Recognition of an actinomycete carrier domain by a nanobody

The site on this carrier domain-containing protein from Actinomycetes posed a problem of mixed chemistry. Its short stretches of helix and loop presented greasy side chains beside hydroxyls, carboxylates and exposed backbone. A binder had to cover the nonpolar surface without leaving the neighbouring polar groups stripped of water and short of partners.

Target sequence: MTTTEQTEAIRTQVRAYLTEELATPVADDLNIFGAGLANSLFTIQLVTYVERAFGVQVGTDELDEVHFCSVDAITAFVAAKPARSVA

Starting nanobody sequence: QVQLVESGGGLVQAGGSLRLSCAASGIFFFIYEMAWYRQDPGKQRALVARIIDEVLTDYDDSVKGRFTISRDNAKNTVHLQMNSLKPEDTAVYYCNARHLLYRKDYWGQGTQVTVSS

Co-folded model of the target and the binder:
Amino acid sequence: MTTTEQTEAIRTQVRAYLTEELATPVADDLNIFGAGLANSLFTIQLVTYVERAFGVQVGTDELDEVHFCSVDAITAFVAAKPARSVA
Amino acid sequence: QVQLVESGGGLVQAGGSLRLSCAASGIFFFIYEMAWYRQDPGKQRALVARIIDEVLTDYDDSVKGRFTISRDNAKNTVHLQMNSLKPEDTAVYYCNARHLLYRKDYWGQGTQVTVSS
Repeated sequence: MTTTEQTEAIRTQVRAYLTEELATPVADDLNIFGAGLANSLFTIQLVTYVERAFGVQVGTDELDEVHFCSVDAITAFVAAKPARSVA
Repeated sequence: QVQLVESGGGLVQAGGSLRLSCAASGIFFFIYEMAWYRQDPGKQRALVARIIDEVLTDYDDSVKGRFTISRDNAKNTVHLQMNSLKPEDTAVYYCNARHLLYRKDYWGQGTQVTVSS
């Protein structure tokens, strides 16, 4: 599987998760915090989902708006992590 | 860099009101529990009120019905409305931010509240 194919698989999965949990379609570049779609409890769920679904660890200095504000941001964050596939 | 800056303390007569404010910068505000603590001389800091999001609040029994904690996630601020103040409310009040996942704490410098008879 190519790096491009891996990134698109991640994006598809993240888009599906955000669409389901926020109960609305979200554009890949929509800032979910700026749009008022996310709160503290959702943010905890999102980080937990990302760690479990993609087998990555989110460091204390990595949990921020730049990394988690959108489908695209989360996808880029996960894709930059070392390959530690869990499924 | 993380900063928590308190304001709104001062001298007030018993029965009066004060509104404390805390401006936060350098943190991703959404993932923090915000709180107000108080410290009496020679004692440990004690929780006064805490808030997650805009609705999940918890108060020390001694302030229920008199104090209200609130937060504005868009402005990165947390407030403590202090009504019906009593002399025993006199203390230094501290803003606290605690990371909901990693439990790391940040503290403000404190603001003095003095309630006279």

Numbering runs sequentially along each chain, without an antibody scheme. All structures and binding outcomes described here were computer predictions, and none was measured.

In the starting model, the nanobody's CDR1 laid F28, F30 and I31 over a patch that included target F33, T43 and L63. From CDR2, D53 hydrogen-bonded to target S40 while L56 touched target L41. From CDR3, L100 and L101 met target I44, and Y102 reached target V58 and T60. Each variant was made from the best design so far, called the template, and compared with it. All mutations were in the nanobody.

1. When D53S was applied, contact with the target was predicted to weaken. The CDR2 aspartate had rested against target N39 and S40, hydrogen-bonding to both the backbone and the hydroxyl of S40. With serine, no reliable bound structure emerged. A shorter, neutral side chain was probably a poor substitute for a carboxylate able to accept several hydrogen bonds. The starting design remained the template.

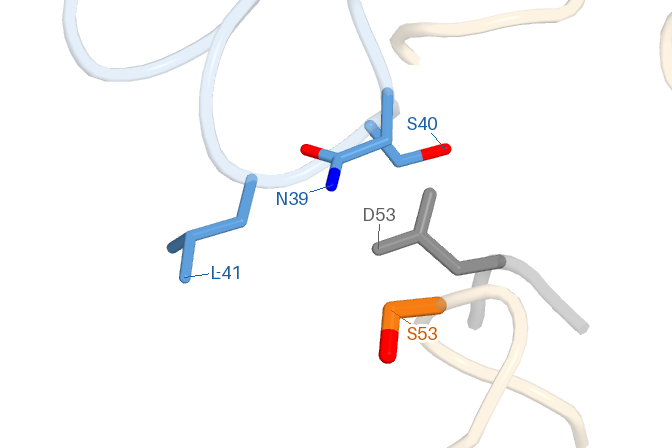
D53S beside target N39, S40 and L41, with the old side chain in gray, the new one in orange and target residues in blue. Dashes in these pictures mark polar contacts in a single prediction; the text goes by what most predictions agree on, which may be fewer bonds.

2. Benchmarked against the template, the L101M/Y102R variant ranked higher for predicted binding. In CDR3, methionine covered target I44 and V47 as leucine had. Arginine kept the tyrosine's hydrogen bond to the backbone of target V58 and its contact with T60, and added a salt bridge to target E51. That charge pair was a plausible source of the gain, although the mutations were not tested separately. Both were carried forward.

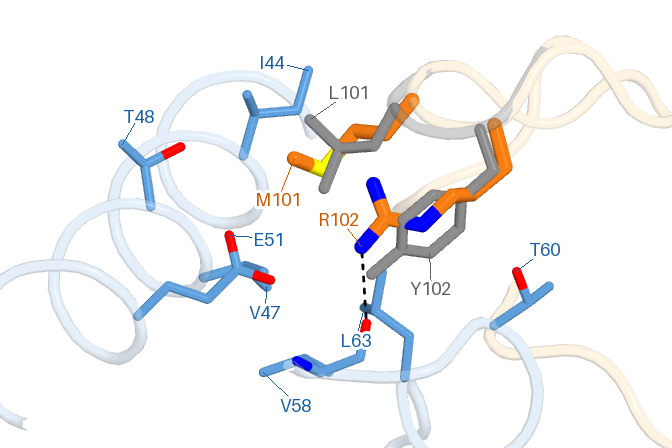
L101M and Y102R with target I44, V47, E51, V58 and T60.

3. With F30Y, the nanobody's engagement with the target was expected to be roughly preserved. The CDR1 ring still lay against target F33 and N39, kept its backbone hydrogen bond to S40 and now also touched T43. Elsewhere, nanobody E54 took over hydrogen bonding to target S40 from D53, and nanobody I31 lost touch with target I44. Gains and losses seemed to cancel, and the template was unchanged.

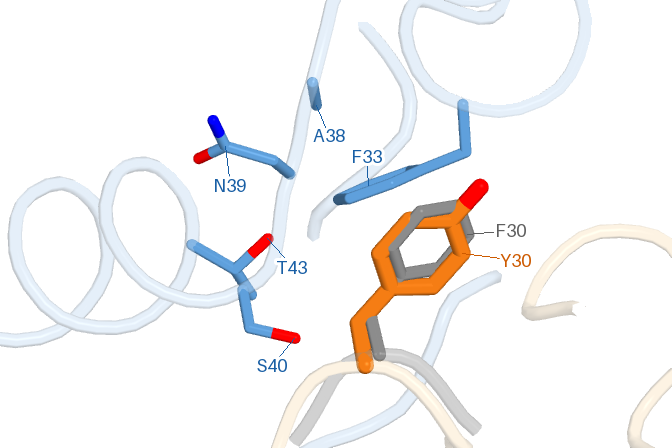
F30Y among target F33, A38, N39, S40 and T43.

4. In comparison to the template, the binder carrying R102T showed a large loss of predicted affinity. Arginine had linked CDR3 to target E51, V58 and T60, whereas the threonine variant could not be placed on the target with confidence. Both tyrosine and arginine had reached the V58 backbone, so threonine was probably too short, besides lacking a charge. Arginine stayed.

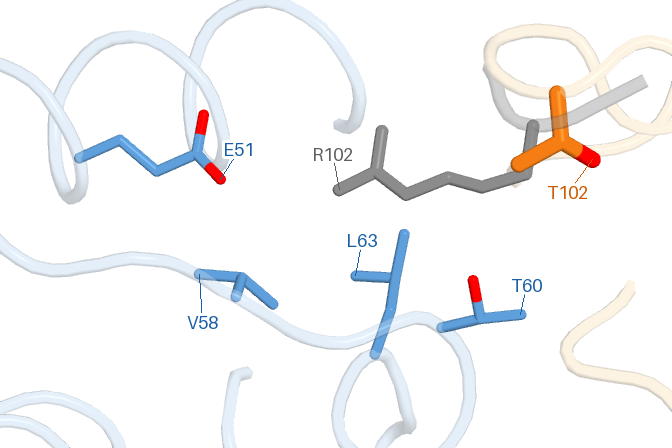
R102T near target E51, V58, T60 and L63.

5. Once F30L was introduced, modelled contact with the target strengthened. Leucine reproduced the phenylalanine's packing against target F33 and N39 and its backbone hydrogen bond to S40, while nanobody I31 lost contact with target I44. These contacts did not explain the gain, but they suggested that an aromatic ring was dispensable here. The variant became the template.

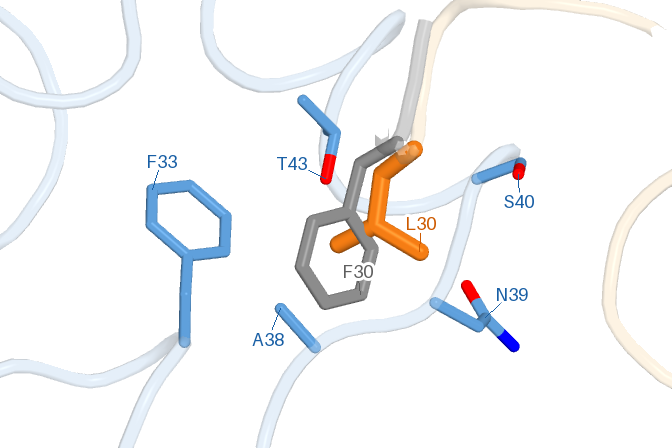
F30L beside target F33, A38, N39, S40 and T43.

6. Set against the template, the L100T variant ranked lower for predicted binding. Threonine still touched target I44, but offered this helix residue less nonpolar surface than leucine had. The interface also shifted: nanobody L30 gained contact with target S40 and T43, and E54 with target N39, while D53 lost its hydrogen bonds to S40. Poorer cover of I44 and the disturbance in CDR2 may both have contributed. Leucine was retained.

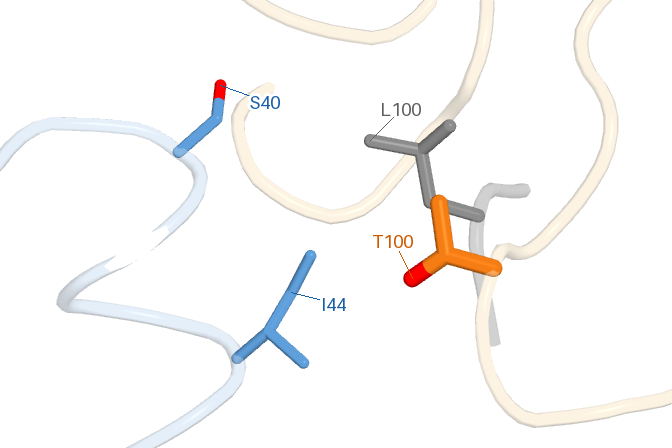
L100T with target S40 and I44.

7. When the binder took on D53N/L100I, its predicted engagement was severely impaired, and no dependable complex was obtained. Asparagine replaced the carboxylate facing target S40 with a neutral amide, trading an acceptor for a donor. Isoleucine moved the branch of the side chain facing target I44 closer to the backbone. Either change could have spoiled the fit, and neither was kept.

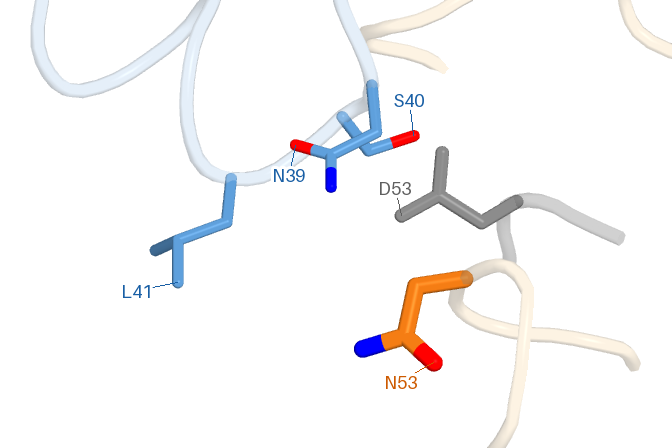
The D53N mutation of this variant, near target N39, S40 and L41.

8. Relative to the template, the binder carrying F28Y/K104S suffered a large drop in computed affinity. F28 in CDR1 had nestled among target F33, T43, L63, D64 and E65, while K104 in CDR3 had only grazed target T60. The variant had no well-defined binding mode. A hydroxyl added to the closely surrounded ring was the likelier cause, but removal of the lysine's charge could not be excluded. The pair was discarded.

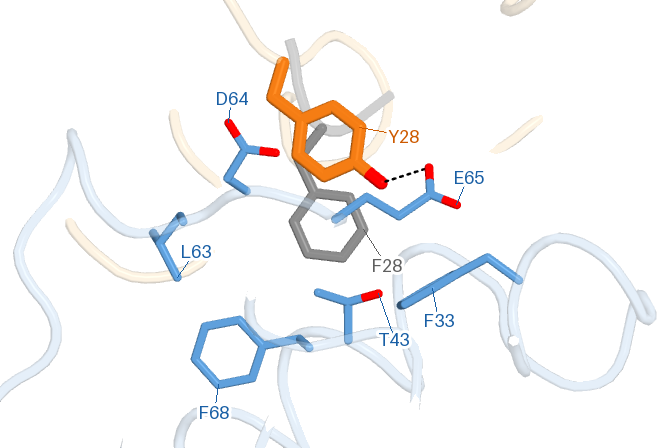
The F28Y mutation among target F33, T43, L63, D64, E65 and F68.

9. When V55E was applied, contact with the target was expected to strengthen. Neither valine nor glutamate at this CDR2 position made a lasting contact, but the neighbours changed. Nanobody D53 exchanged its hydrogen bond to the target S40 hydroxyl for one to the L41 backbone, and nanobody L56 settled back against target L41. The benefit therefore appeared indirect, perhaps through reseating of the loop. This variant became the template.

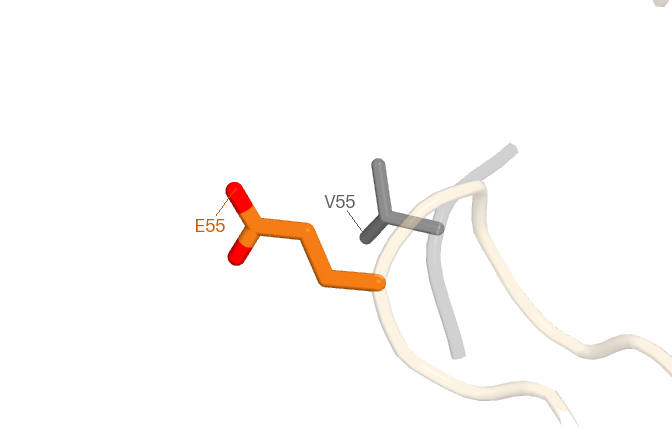
V55E, with the old binder laid onto the new pose and no target residue close enough to be drawn.

10. Compared with the template, the F28K/L56I variant ranked far lower for predicted binding, and its placement was uncertain. Lysine put a flexible, charged chain where a ring had packed against target F33 and T43, and the nearby acids D64 and E65 apparently did not compensate. Isoleucine reshaped the CDR2 side chain that had touched target L41. The two effects could not be separated, and the template stood.

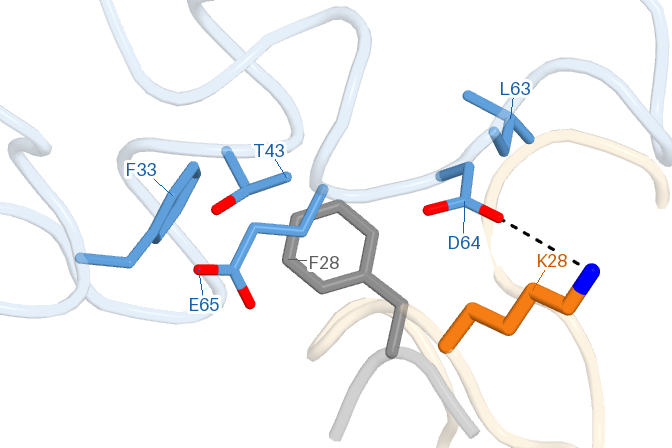
The F28K mutation near target F33, T43, L63, D64 and E65.

11. With F28L alone, engagement with the target was predicted to be badly impaired. Phenylalanine had spanned target F33, T43, D64 and E65, and with leucine the modelling settled on no convincing complex. Because leucine is also nonpolar, greasiness seemed insufficient here, and the size and flat face of the ring probably mattered. F28 was kept.

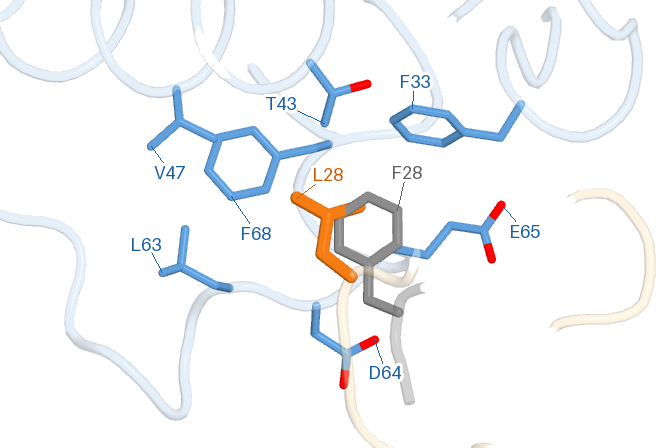
F28L among target F33, T43, L63, D64, E65 and F68.

12. In comparison to the template, the binder carrying L30E/R102Q showed a large loss of modelled affinity and no reliable pose. Glutamate brought a charge to the position that had covered target F33, N39 and T43. Glutamine shortened and neutralized the arginine, which by then hydrogen-bonded to target T60 and the V58 backbone and lay against L63, without the earlier E51 salt bridge. Either mutation could have been costly, and both were dropped.

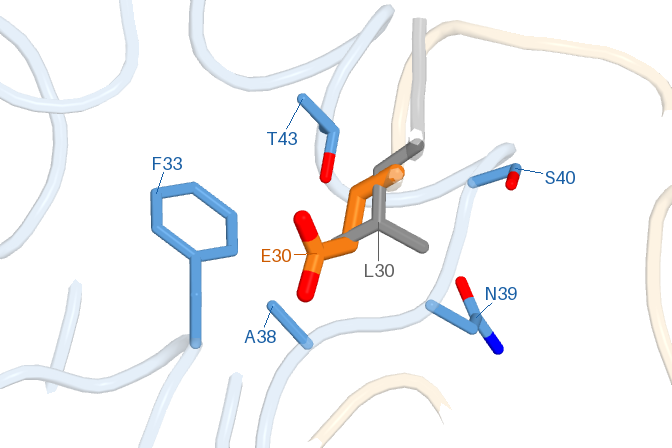
The L30E mutation beside target F33, A38, N39, S40 and T43.

13. On introduction of I31L, contact with the target was predicted to strengthen. In the template, this CDR1 isoleucine had touched only target L63. Leucine reached T43 and I44 as well, and nanobody L30 gained contact with target A38. The two isomers differ only in branching, so a better match of shape to the space between the helix and L63 was the likely explanation. L31 was carried forward.

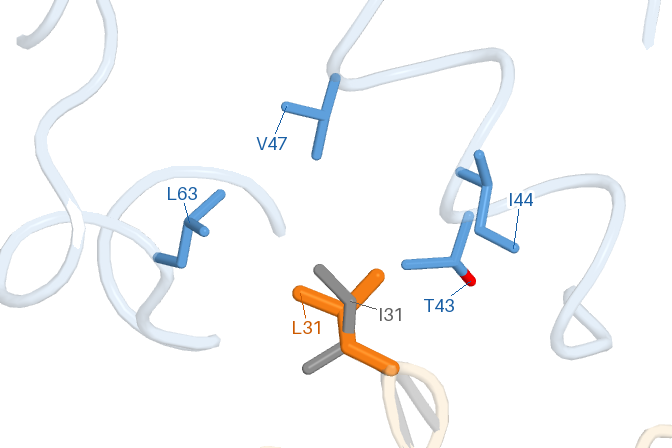
I31L with target T43, I44, V47 and L63.

14. Benchmarked against the new template, the L31F variant ranked far lower for predicted binding. The ring kept target T43 and L63 but met V47 in place of I44. Nanobody M101 gained contact with target L63, while F28 lost target D64 and I52 lost a backbone hydrogen bond to target S40. Phenylalanine was probably too bulky for a space that suited leucine, and pushed its neighbours aside. Leucine remained.

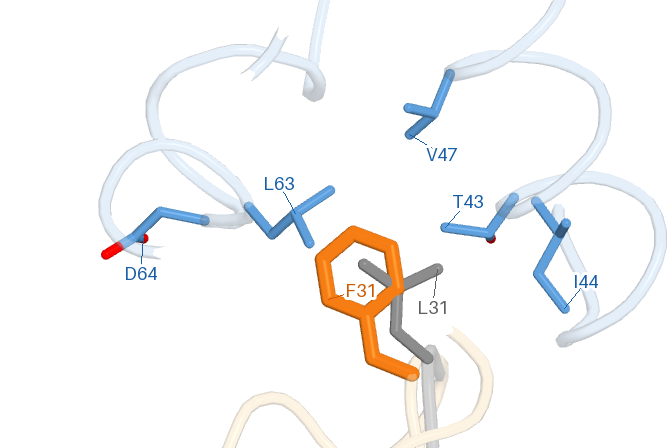
L31F among target T43, I44, V47, L63 and D64.

15. When the binder took on F28Y/R102K, its computed engagement was greatly impaired, leaving no trustworthy bound structure. Tyrosine again added a hydroxyl to the ring beside target F33 and T43. Lysine preserved the positive charge but lacked the broad guanidinium group of the arginine that had engaged target V58 and T60. F28Y had now appeared in two poorly ranked variants, though never alone, so the cost of lysine remained unknown. Neither mutation was adopted.

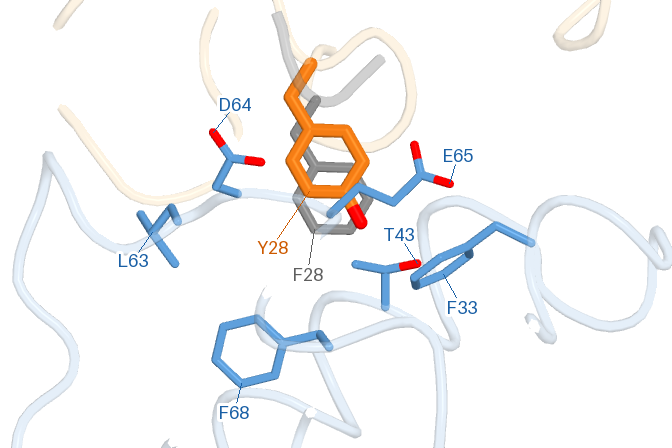
The F28Y mutation of this variant, with target F33, T43, L63, D64, E65 and F68.

16. Relative to the template, the binder carrying L30Y/R103P showed a gain in predicted affinity. Tyrosine kept most of the leucine's packing and its backbone hydrogen bond to target S40, and added a hydrogen bond to the F33 backbone, although nanobody I52 lost its bond to S40. Neither arginine nor proline at 103 held a steady contact, but proline may have stiffened CDR3. Tyrosine had brought no gain over phenylalanine in variant 3, so either the changed surroundings or the proline could have mattered. Both mutations entered the template.

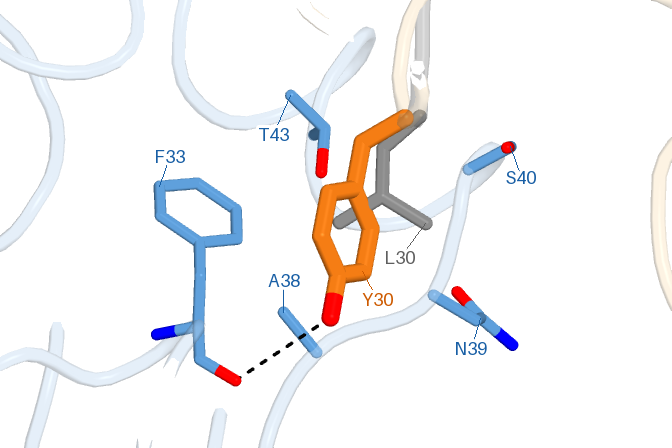
The L30Y mutation beside target F33, A38, N39, S40 and T43.

17. When L100S was applied, contact with the target was expected to weaken. Serine still touched target I44, and no other contacts were seen to change. As with threonine, a small polar side chain probably buried less of this hydrophobic residue than leucine did. The template was retained.

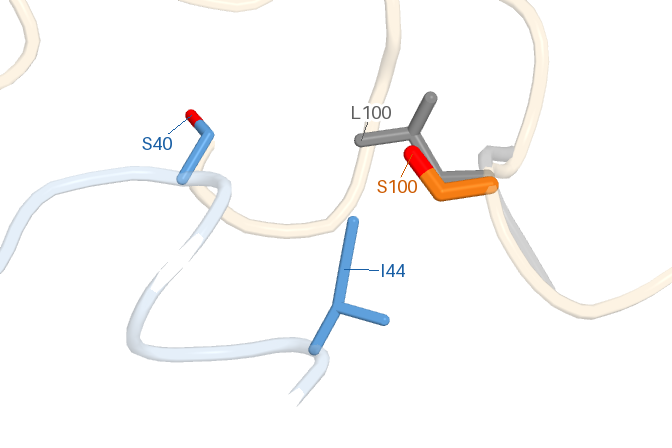
L100S with target S40 and I44.

The best design overall was variant 16, which ranked far above the start for predicted binding and had a confidently modelled interface. It differed from the starting nanobody by F30Y/I31L/V55E/L101M/Y102R/R103P.

Final nanobody sequence: QVQLVESGGGLVQAGGSLRLSCAASGIFFYLYEMAWYRQDPGKQRALVARIIDEELTDYDDSVKGRFTISRDNAKNTVHLQMNSLKPEDTAVYYCNARHLMRPKDYWGQGTQVTVSS

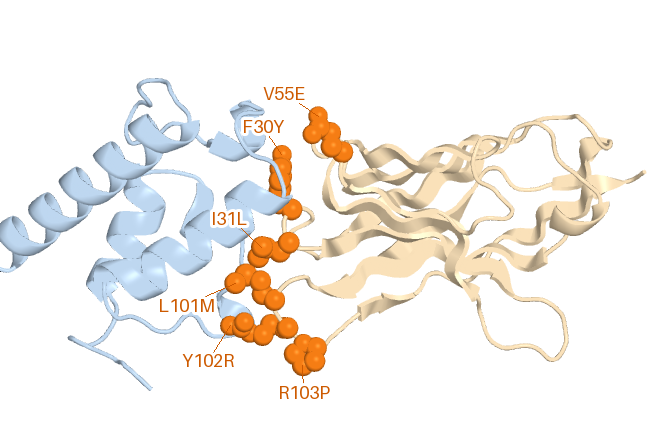
The whole final complex, with the target in pale blue, the nanobody in pale orange and side chains that differ from the start as orange spheres.

The predictions favored a binder that covered this target with closely fitted nonpolar side chains and supplied polar partners for its exposed backbone. In CDR1, they favored phenylalanine at 28 against target F33 and T43, and leucine at 31 against target T43, I44 and L63. Position 30 accepted leucine or an aromatic ring, and in the best design its tyrosine hydrogen-bonded to the target F33 backbone. In CDR3, leucine at 100 and methionine at 101 covered target I44, with the methionine extending to V47.

The favored polar anchors were aspartate at 53, facing the backbone of target S40 and L41, and a long hydrogen-bond donor at 102, best represented by arginine, reaching target V58 and T60. Outside the contact surface, glutamate at 55 appeared to help indirectly, while proline at 103 was at least tolerated. The predictions argued against leucine in place of the ring at 28, a ring at 31, small polar residues at 100 and shortening of either anchor. Tyrosine or lysine at 28, glutamate at 30, asparagine at 53, isoleucine at 56 or 100, and glutamine or lysine at 102 were also suspect, though each was seen only alongside another mutation.